# Fitting a nanobody to a helix and strand of acetolactate synthase

The binding site on acetolactate synthase from *Thermococcus* poses a mixed chemical problem. Hydrophobic side chains lie between a helix and a strand, bordered by arginines, serines and exposed peptide backbone. A binder has to cover the oily surface while finding partners for any polar groups it takes out of water.

The target sequence, which may be a single domain of the enzyme, is: MQILEVDLRIPYRERGSVLGPLLSKVSGRIRDIHFHPPDATGMSEVRMELVGSKELIQELKKIVKEGKISFKILSQA

The starting design is a nanobody of 115 residues: QVQLQESGGGLVQPGGSLRLSCAASGSVSSILYMGWYRQPPGKQREWVATIFRSGETIYADSVKGRFAISRDNAKNTVYLQMNDLKPEDTAVYYCNASGRTWESWGQGTQVTVSS

In silico complex, binder last:
Amino acid sequence: MQILEVDLRIPYRERGSVLGPLLSKVSGRIRDIHFHPPDATGMSEVRMELVGSKELIQELKKIVKEGKISFKILSQA
Amino acid sequence: QVQLQESGGGLVQPGGSLRLSCAASGSVSSILYMGWYRQPPGKQREWVATIFRSGETIYADSVKGRFAISRDNAKNTVYLQMNDLKPEDTAVYYCNASGRTWESWGQGTQVTVSS
């Protein structure tokens, strides 16, 4: 198991449609979540730390369109 | 551990309102977010709304503009104000809380919207 950083860049008005399904999928695996204020273009950035693996990354990519989500492996859990 | 107790469900006519409550007890300082799910008859449980420790809120498209989630930190209680209720909102509503690598669920409260 690894500690993953997940960064989302999504329109502020669309946060629910993206985050809701993600929270349902990662329930019980979240270590932290942080919201950045929306920028001047109305885009928001949300950072999550998760306990997971490469398989979880692939599952999350199925839920969120390419270009809105990025992943970084921070450490072994 | 965190324990959750829902209340406030019931029978209401279309167009009516209800307020659900979810009281949290135990290790409440460890909660990162709380929210509501619902399970309509014969369907899978679906996400409704979430409130994060930061105060940020998010809603499913089907309830946006009609439902409002809020929190009273002094009482460790999260509320779901449900307005303009429709028959499609009929479900068992479950409170959920999540923290660092854990989650907890309430037992559910029935909401029935019928004339």

Residues are numbered sequentially along each chain, not by an antibody scheme. None of these nanobodies has been made or assayed, and all structures and outcomes are computed.

At the start, binder Y33, T50, F52 and I58 cover the target's hydrophobic patch of L19, L23, I30, I33 and F35. Binder W47 lies against the helix, E56 forms a salt bridge with target R15, and the CDR3 loop meets the target between S27 and R31.

## Step 1: T101→G

The swap T101→G in CDR3 is predicted to be neutral, and threonine stays. Both residues hydrogen-bond to target I30 from backbone to backbone, which requires no side chain. With glycine, binder W102 adds a similar bond to target G28, without a net benefit.

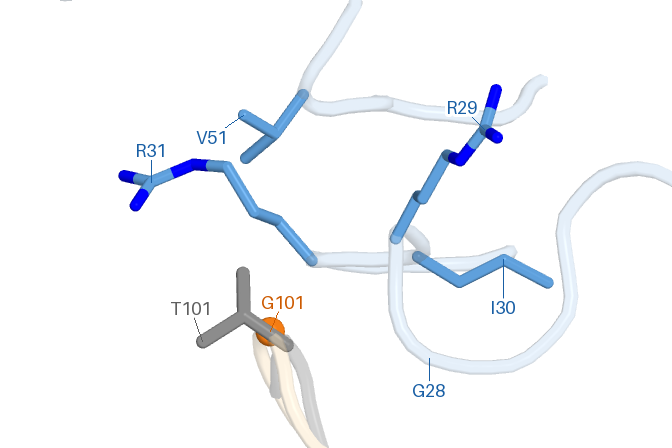
T101→G near target G28, I30, R31 and V51, with the old side chain in gray, the new residue in orange and the target in blue. Throughout, dashed lines are the polar contacts of just the one model drawn; the text counts only contacts that most of the models share.

## Step 2: E103→D

With E103→D, also in CDR3, predicted binding is about the same, so the swap is not kept. Aspartate is a methylene shorter than glutamate, yet it still hydrogen-bonds to target S27 and rests against S27 and G28. Either acid appears able to reach this loop.

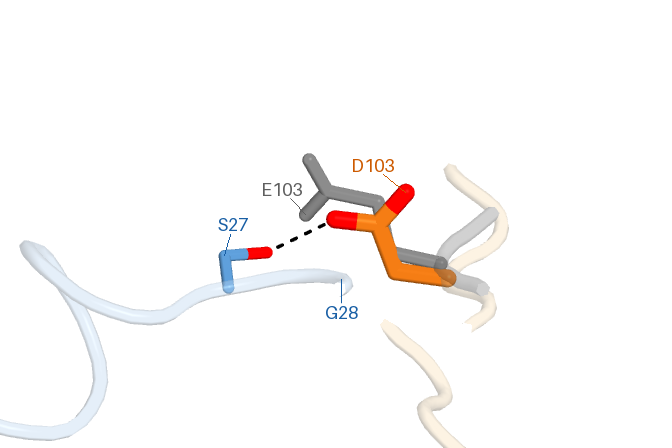
E103→D beside target S27 and G28.

## Step 3: F52→W

Enlarging a CDR2 ring by F52→W is predicted to weaken binding, and phenylalanine is retained. Tryptophan keeps the contacts with target L23, I33 and F35 and also reaches I30.

Its neighbours shift, however. Binder Y33 leaves target L23, binder I58 leaves target G16, and binder T101 loses its backbone bond to target I30. In exchange, Y33 bonds to the target backbone at G28 and binder W47 touches target L23. The larger ring probably disturbs the surrounding fit by more than these gains repay.

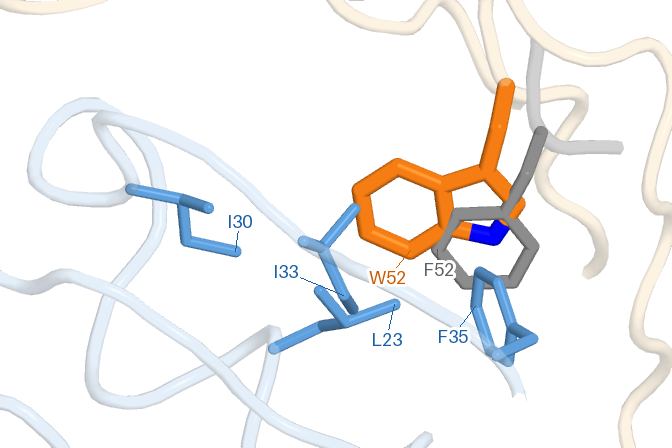
F52→W among target L23, I30, I33 and F35.

## Step 4: I58→V

The CDR2 variant I58→V ranks lower and is dropped. Isoleucine lies along target R15, G16 and L19, whereas valine reaches only R15. Both are branched and hydrophobic, so the likely cost is the missing carbon, which leaves part of the helix uncovered.

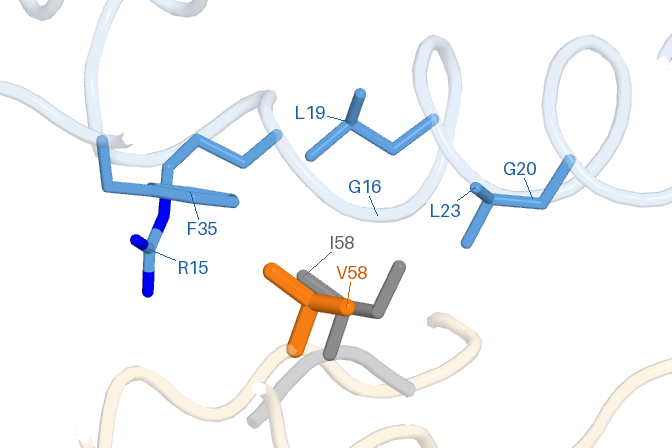
I58→V against the target helix around R15, G16 and L19.

## Step 5: F52→I

F52→I leaves predicted binding essentially unchanged, and the starting design remains the best design so far. Where phenylalanine touches target L23, I33 and F35, isoleucine keeps only F35. Binder T50, E56 and I58 also lose their packing against target L23, F35 and R15, respectively.

New contacts may compensate. Binder Y33 bonds to the backbone of target L23, binder W47 meets target P21, and binder S98 bonds to target S27. An unchanged outcome can thus conceal a rearranged interface.

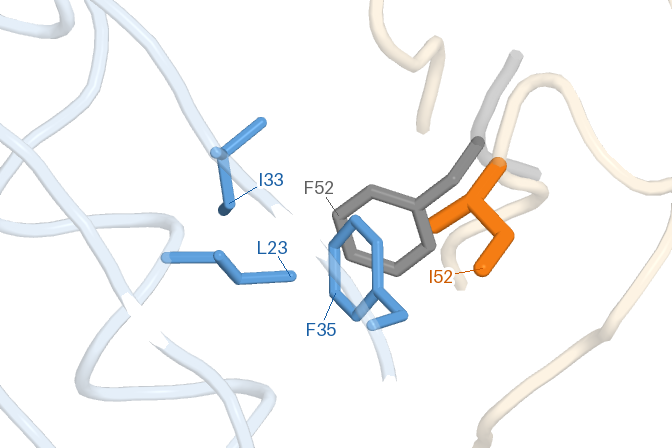
F52→I facing target L23, I33 and F35.

## Step 6: T101→S

The design with T101→S ranks about level with its parent and is not adopted. Serine lacks threonine's methyl group but preserves the backbone bond to target I30. As with glycine, the result suggests that this position works mainly through its main chain.

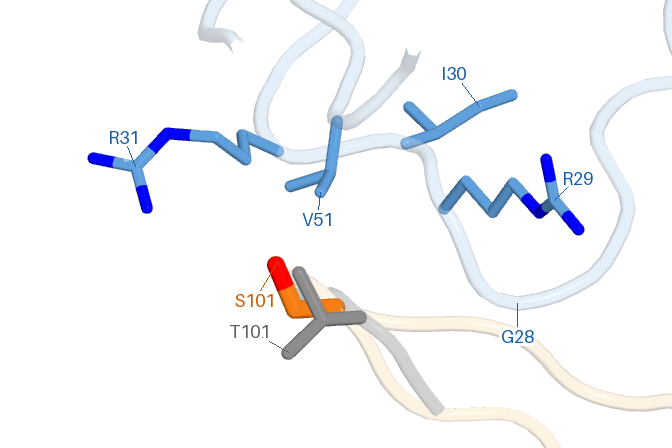
T101→S near target G28, I30, R31 and V51.

## Step 7: S98→F

The modelled interface deteriorates with S98→F in CDR3, so serine stays. Serine only grazes target G28. Phenylalanine settles against target S27, and binder L32 gains contact with target I30. However, binder T101 loses its backbone bond to I30, and binder E103 no longer rests on target S27 and G28. A bulky ring seems to crowd its neighbours away from this polar edge.

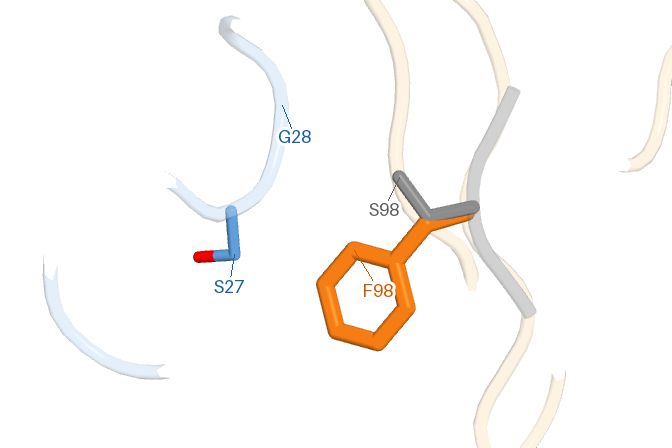
S98→F beside target S27 and G28.

## Step 8: I58→R

I58→R is predicted to be strongly deleterious and is discarded. The variant cannot be placed reliably on the target, so its contacts are unknown. A plausible cause is that a long, positively charged side chain replaces a hydrophobic one next to target L19 and the likewise positive R15.

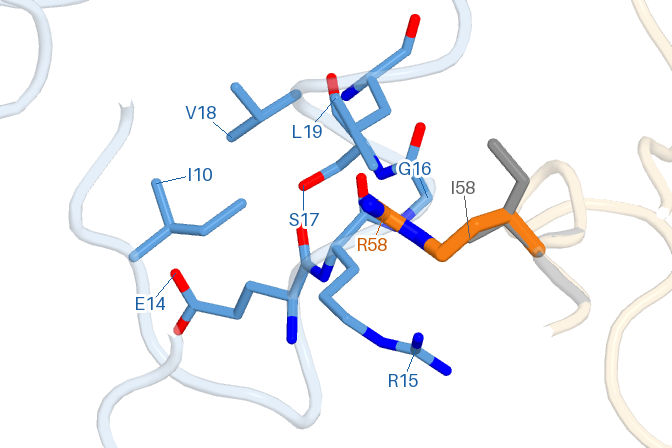
I58→R laid onto the earlier design's pose, near target E14, R15, G16 and L19.

## Step 9: T57→I

Predicted binding is stronger with T57→I in CDR2, and this variant becomes the best design so far. Threonine and isoleucine make the same hydrogen bond from their backbone to target R15, so the contacts do not explain the gain. Chemically, the swap removes a hydroxyl while keeping the branch at the β-carbon.

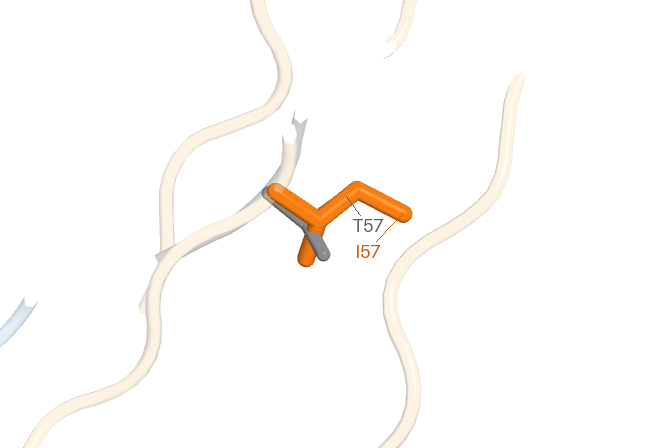
T57→I, with no target residue near enough to be drawn.

## Step 10: Y33→F

On the design carrying I57, the CDR1 swap Y33→F is predicted to be neutral and is not kept. Either ring lies against target L23 and I30, and in the variant binder T101 also touches target R31. The ring apparently does the work here, with little help from tyrosine's hydroxyl.

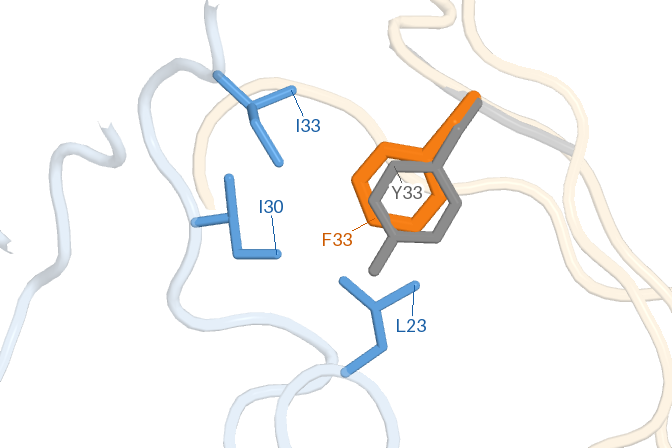
Binder Y33→F beside target L23, I30 and I33.

## Step 11: I58→V

Made next to I57, I58→V is predicted to weaken binding, and I58 is retained. This time valine touches target G16 as well as R15, but it still falls short of L19. That loss is common to both valine variants, which suggests that reaching L19 is part of isoleucine's value.

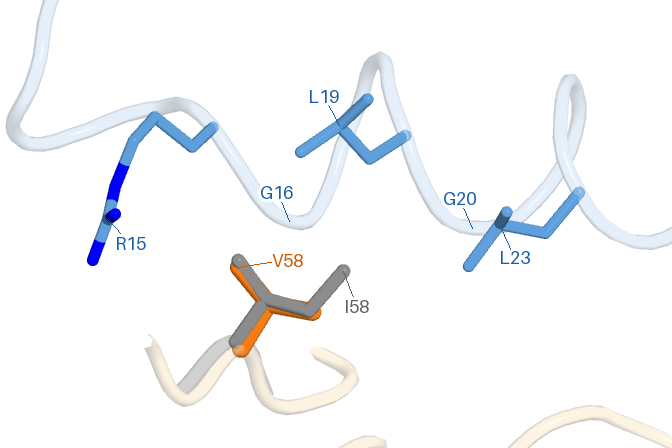
I58→V along target R15, G16, L19, G20 and L23.

## Step 12: E103→D

Repeating E103→D in the I57 background makes no appreciable difference to predicted binding, so glutamate stays. Here glutamate touches and hydrogen-bonds to target S27. Aspartate does the same and also contacts G28, but the length of the acid again seems unimportant.

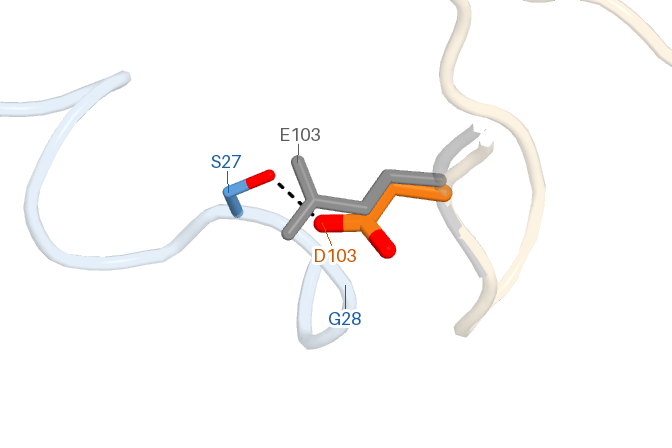
E103→D next to target S27 and G28.

## Step 13: Y59→F

The CDR2 variant Y59→F ranks alongside the best design so far and is set aside. Both rings merely brush target G16. At the margin of the interface, removing the hydroxyl presumably disturbs little.

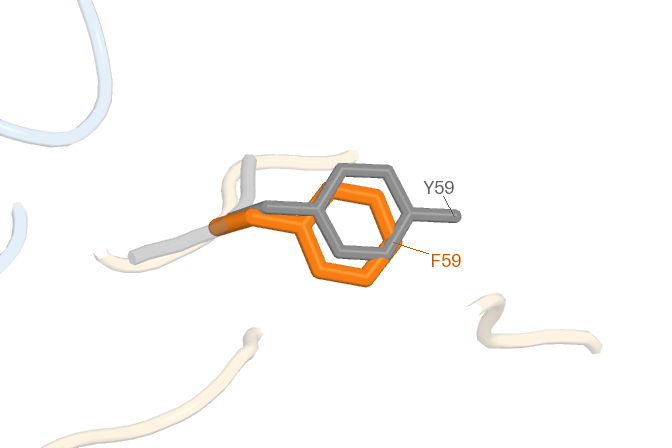
Y59→F, with no target residue within drawing distance.

## Step 14: S98→N

The modelled interface improves with S98→N, which is carried forward together with I57. Serine scarcely reaches target G28, whereas asparagine lies against target S27 and hydrogen-bonds both to that residue and to the backbone of G28.

An amide reaches farther than a serine hydroxyl and presents separate donor and acceptor groups. That probably suits a loop of small residues with accessible backbone, and it comes without the losses in neighbouring contacts seen with phenylalanine.

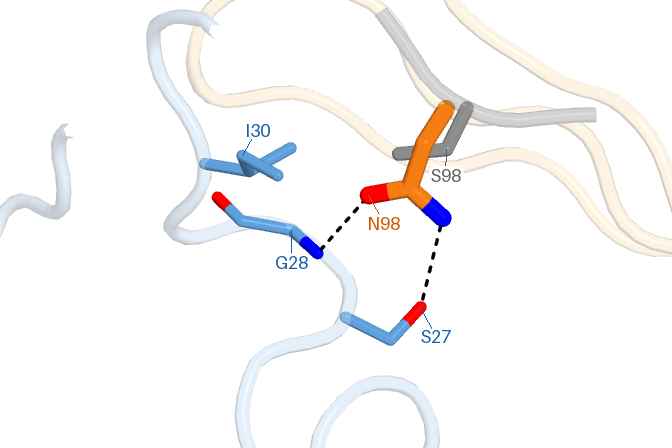
S98→N near target S27, G28 and I30.

## Step 15: F52→I

In the design carrying T57→I/S98→N, the swap F52→I makes predicted binding far weaker, and it is rejected. Isoleucine holds on to target I33 and F35 but loses L23. Binder I58 meanwhile gains target F35 and gives up G16.

The same swap is neutral in step 5, where new hydrogen bonds appear elsewhere. None appears here, so the smaller side chain may go uncompensated, although the contacts do not fully explain the size of the drop. Tolerance in one background need not transfer to another.

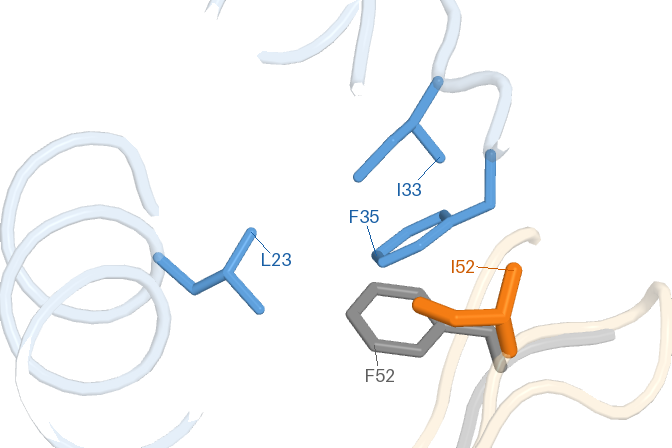
F52→I opposite target L23, I33 and F35.

## Step 16: N98→H

N98→H is predicted to be deleterious, so asparagine stays. Histidine still touches target S27 but loses the hydrogen bonds to S27 and the G28 backbone. Binder Y37 also parts from target S24, and binder E103 from target G28. Although histidine is polar, its rigid ring probably cannot place a donor and acceptor where the amide does.

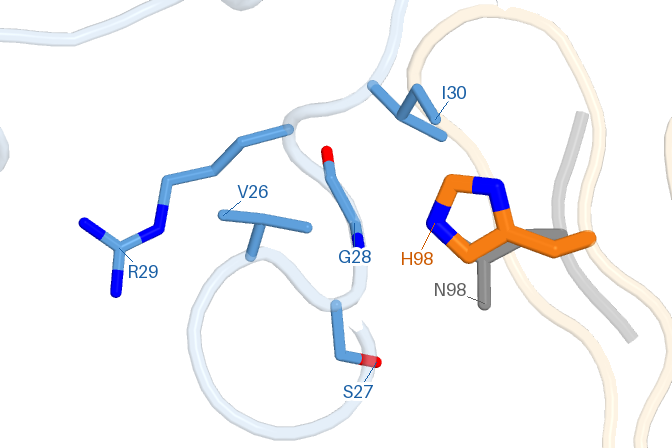
N98→H beside the target stretch from V26 to I30.

## The final design and what the target favors

The best design overall carries T57→I/S98→N: QVQLQESGGGLVQPGGSLRLSCAASGSVSSILYMGWYRQPPGKQREWVATIFRSGEIIYADSVKGRFAISRDNAKNTVYLQMNDLKPEDTAVYYCNANGRTWESWGQGTQVTVSS

It ranks far higher than the starting nanobody, and its interface is predicted with confidence.

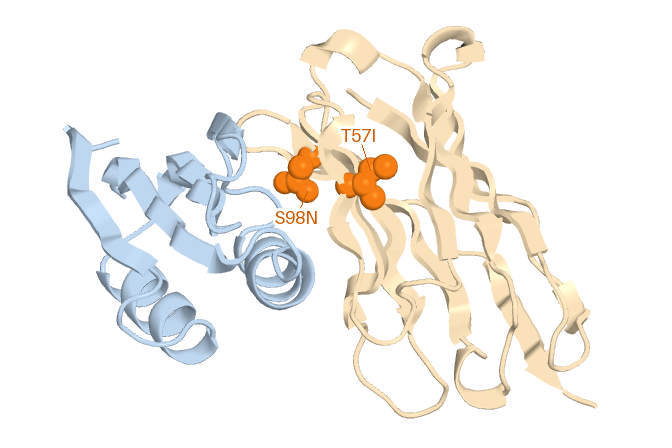
The final complex, with the target in pale blue, the binder in pale orange and the changed side chains, I57 and N98, as orange spheres.

The predictions favor a closely fitted hydrophobic centre. Binder F52 spans target L23, I33 and F35, while binder I58 reaches along the helix to L19. At binder position 33, either tyrosine or phenylalanine covers target L23 and I30. Isoleucine is preferred to threonine at position 57, for reasons the contacts leave open. Binder Y37, W47 and T50 add packing on the helix, E56 pairs with target R15, and K64 and R100 bond to the target backbone, though no swap tests these residues.

At the polar edge, the predictions favor a compact amide at binder position 98, bonded to target S27 and G28. Either acid serves at position 103, and position 101 keeps its backbone bond to target I30 as threonine, serine or glycine. The changes to avoid in the binder are rings at 98, a shorter or positively charged side chain at 58, and tryptophan at 52, where isoleucine is also costly once I57 and N98 are in place.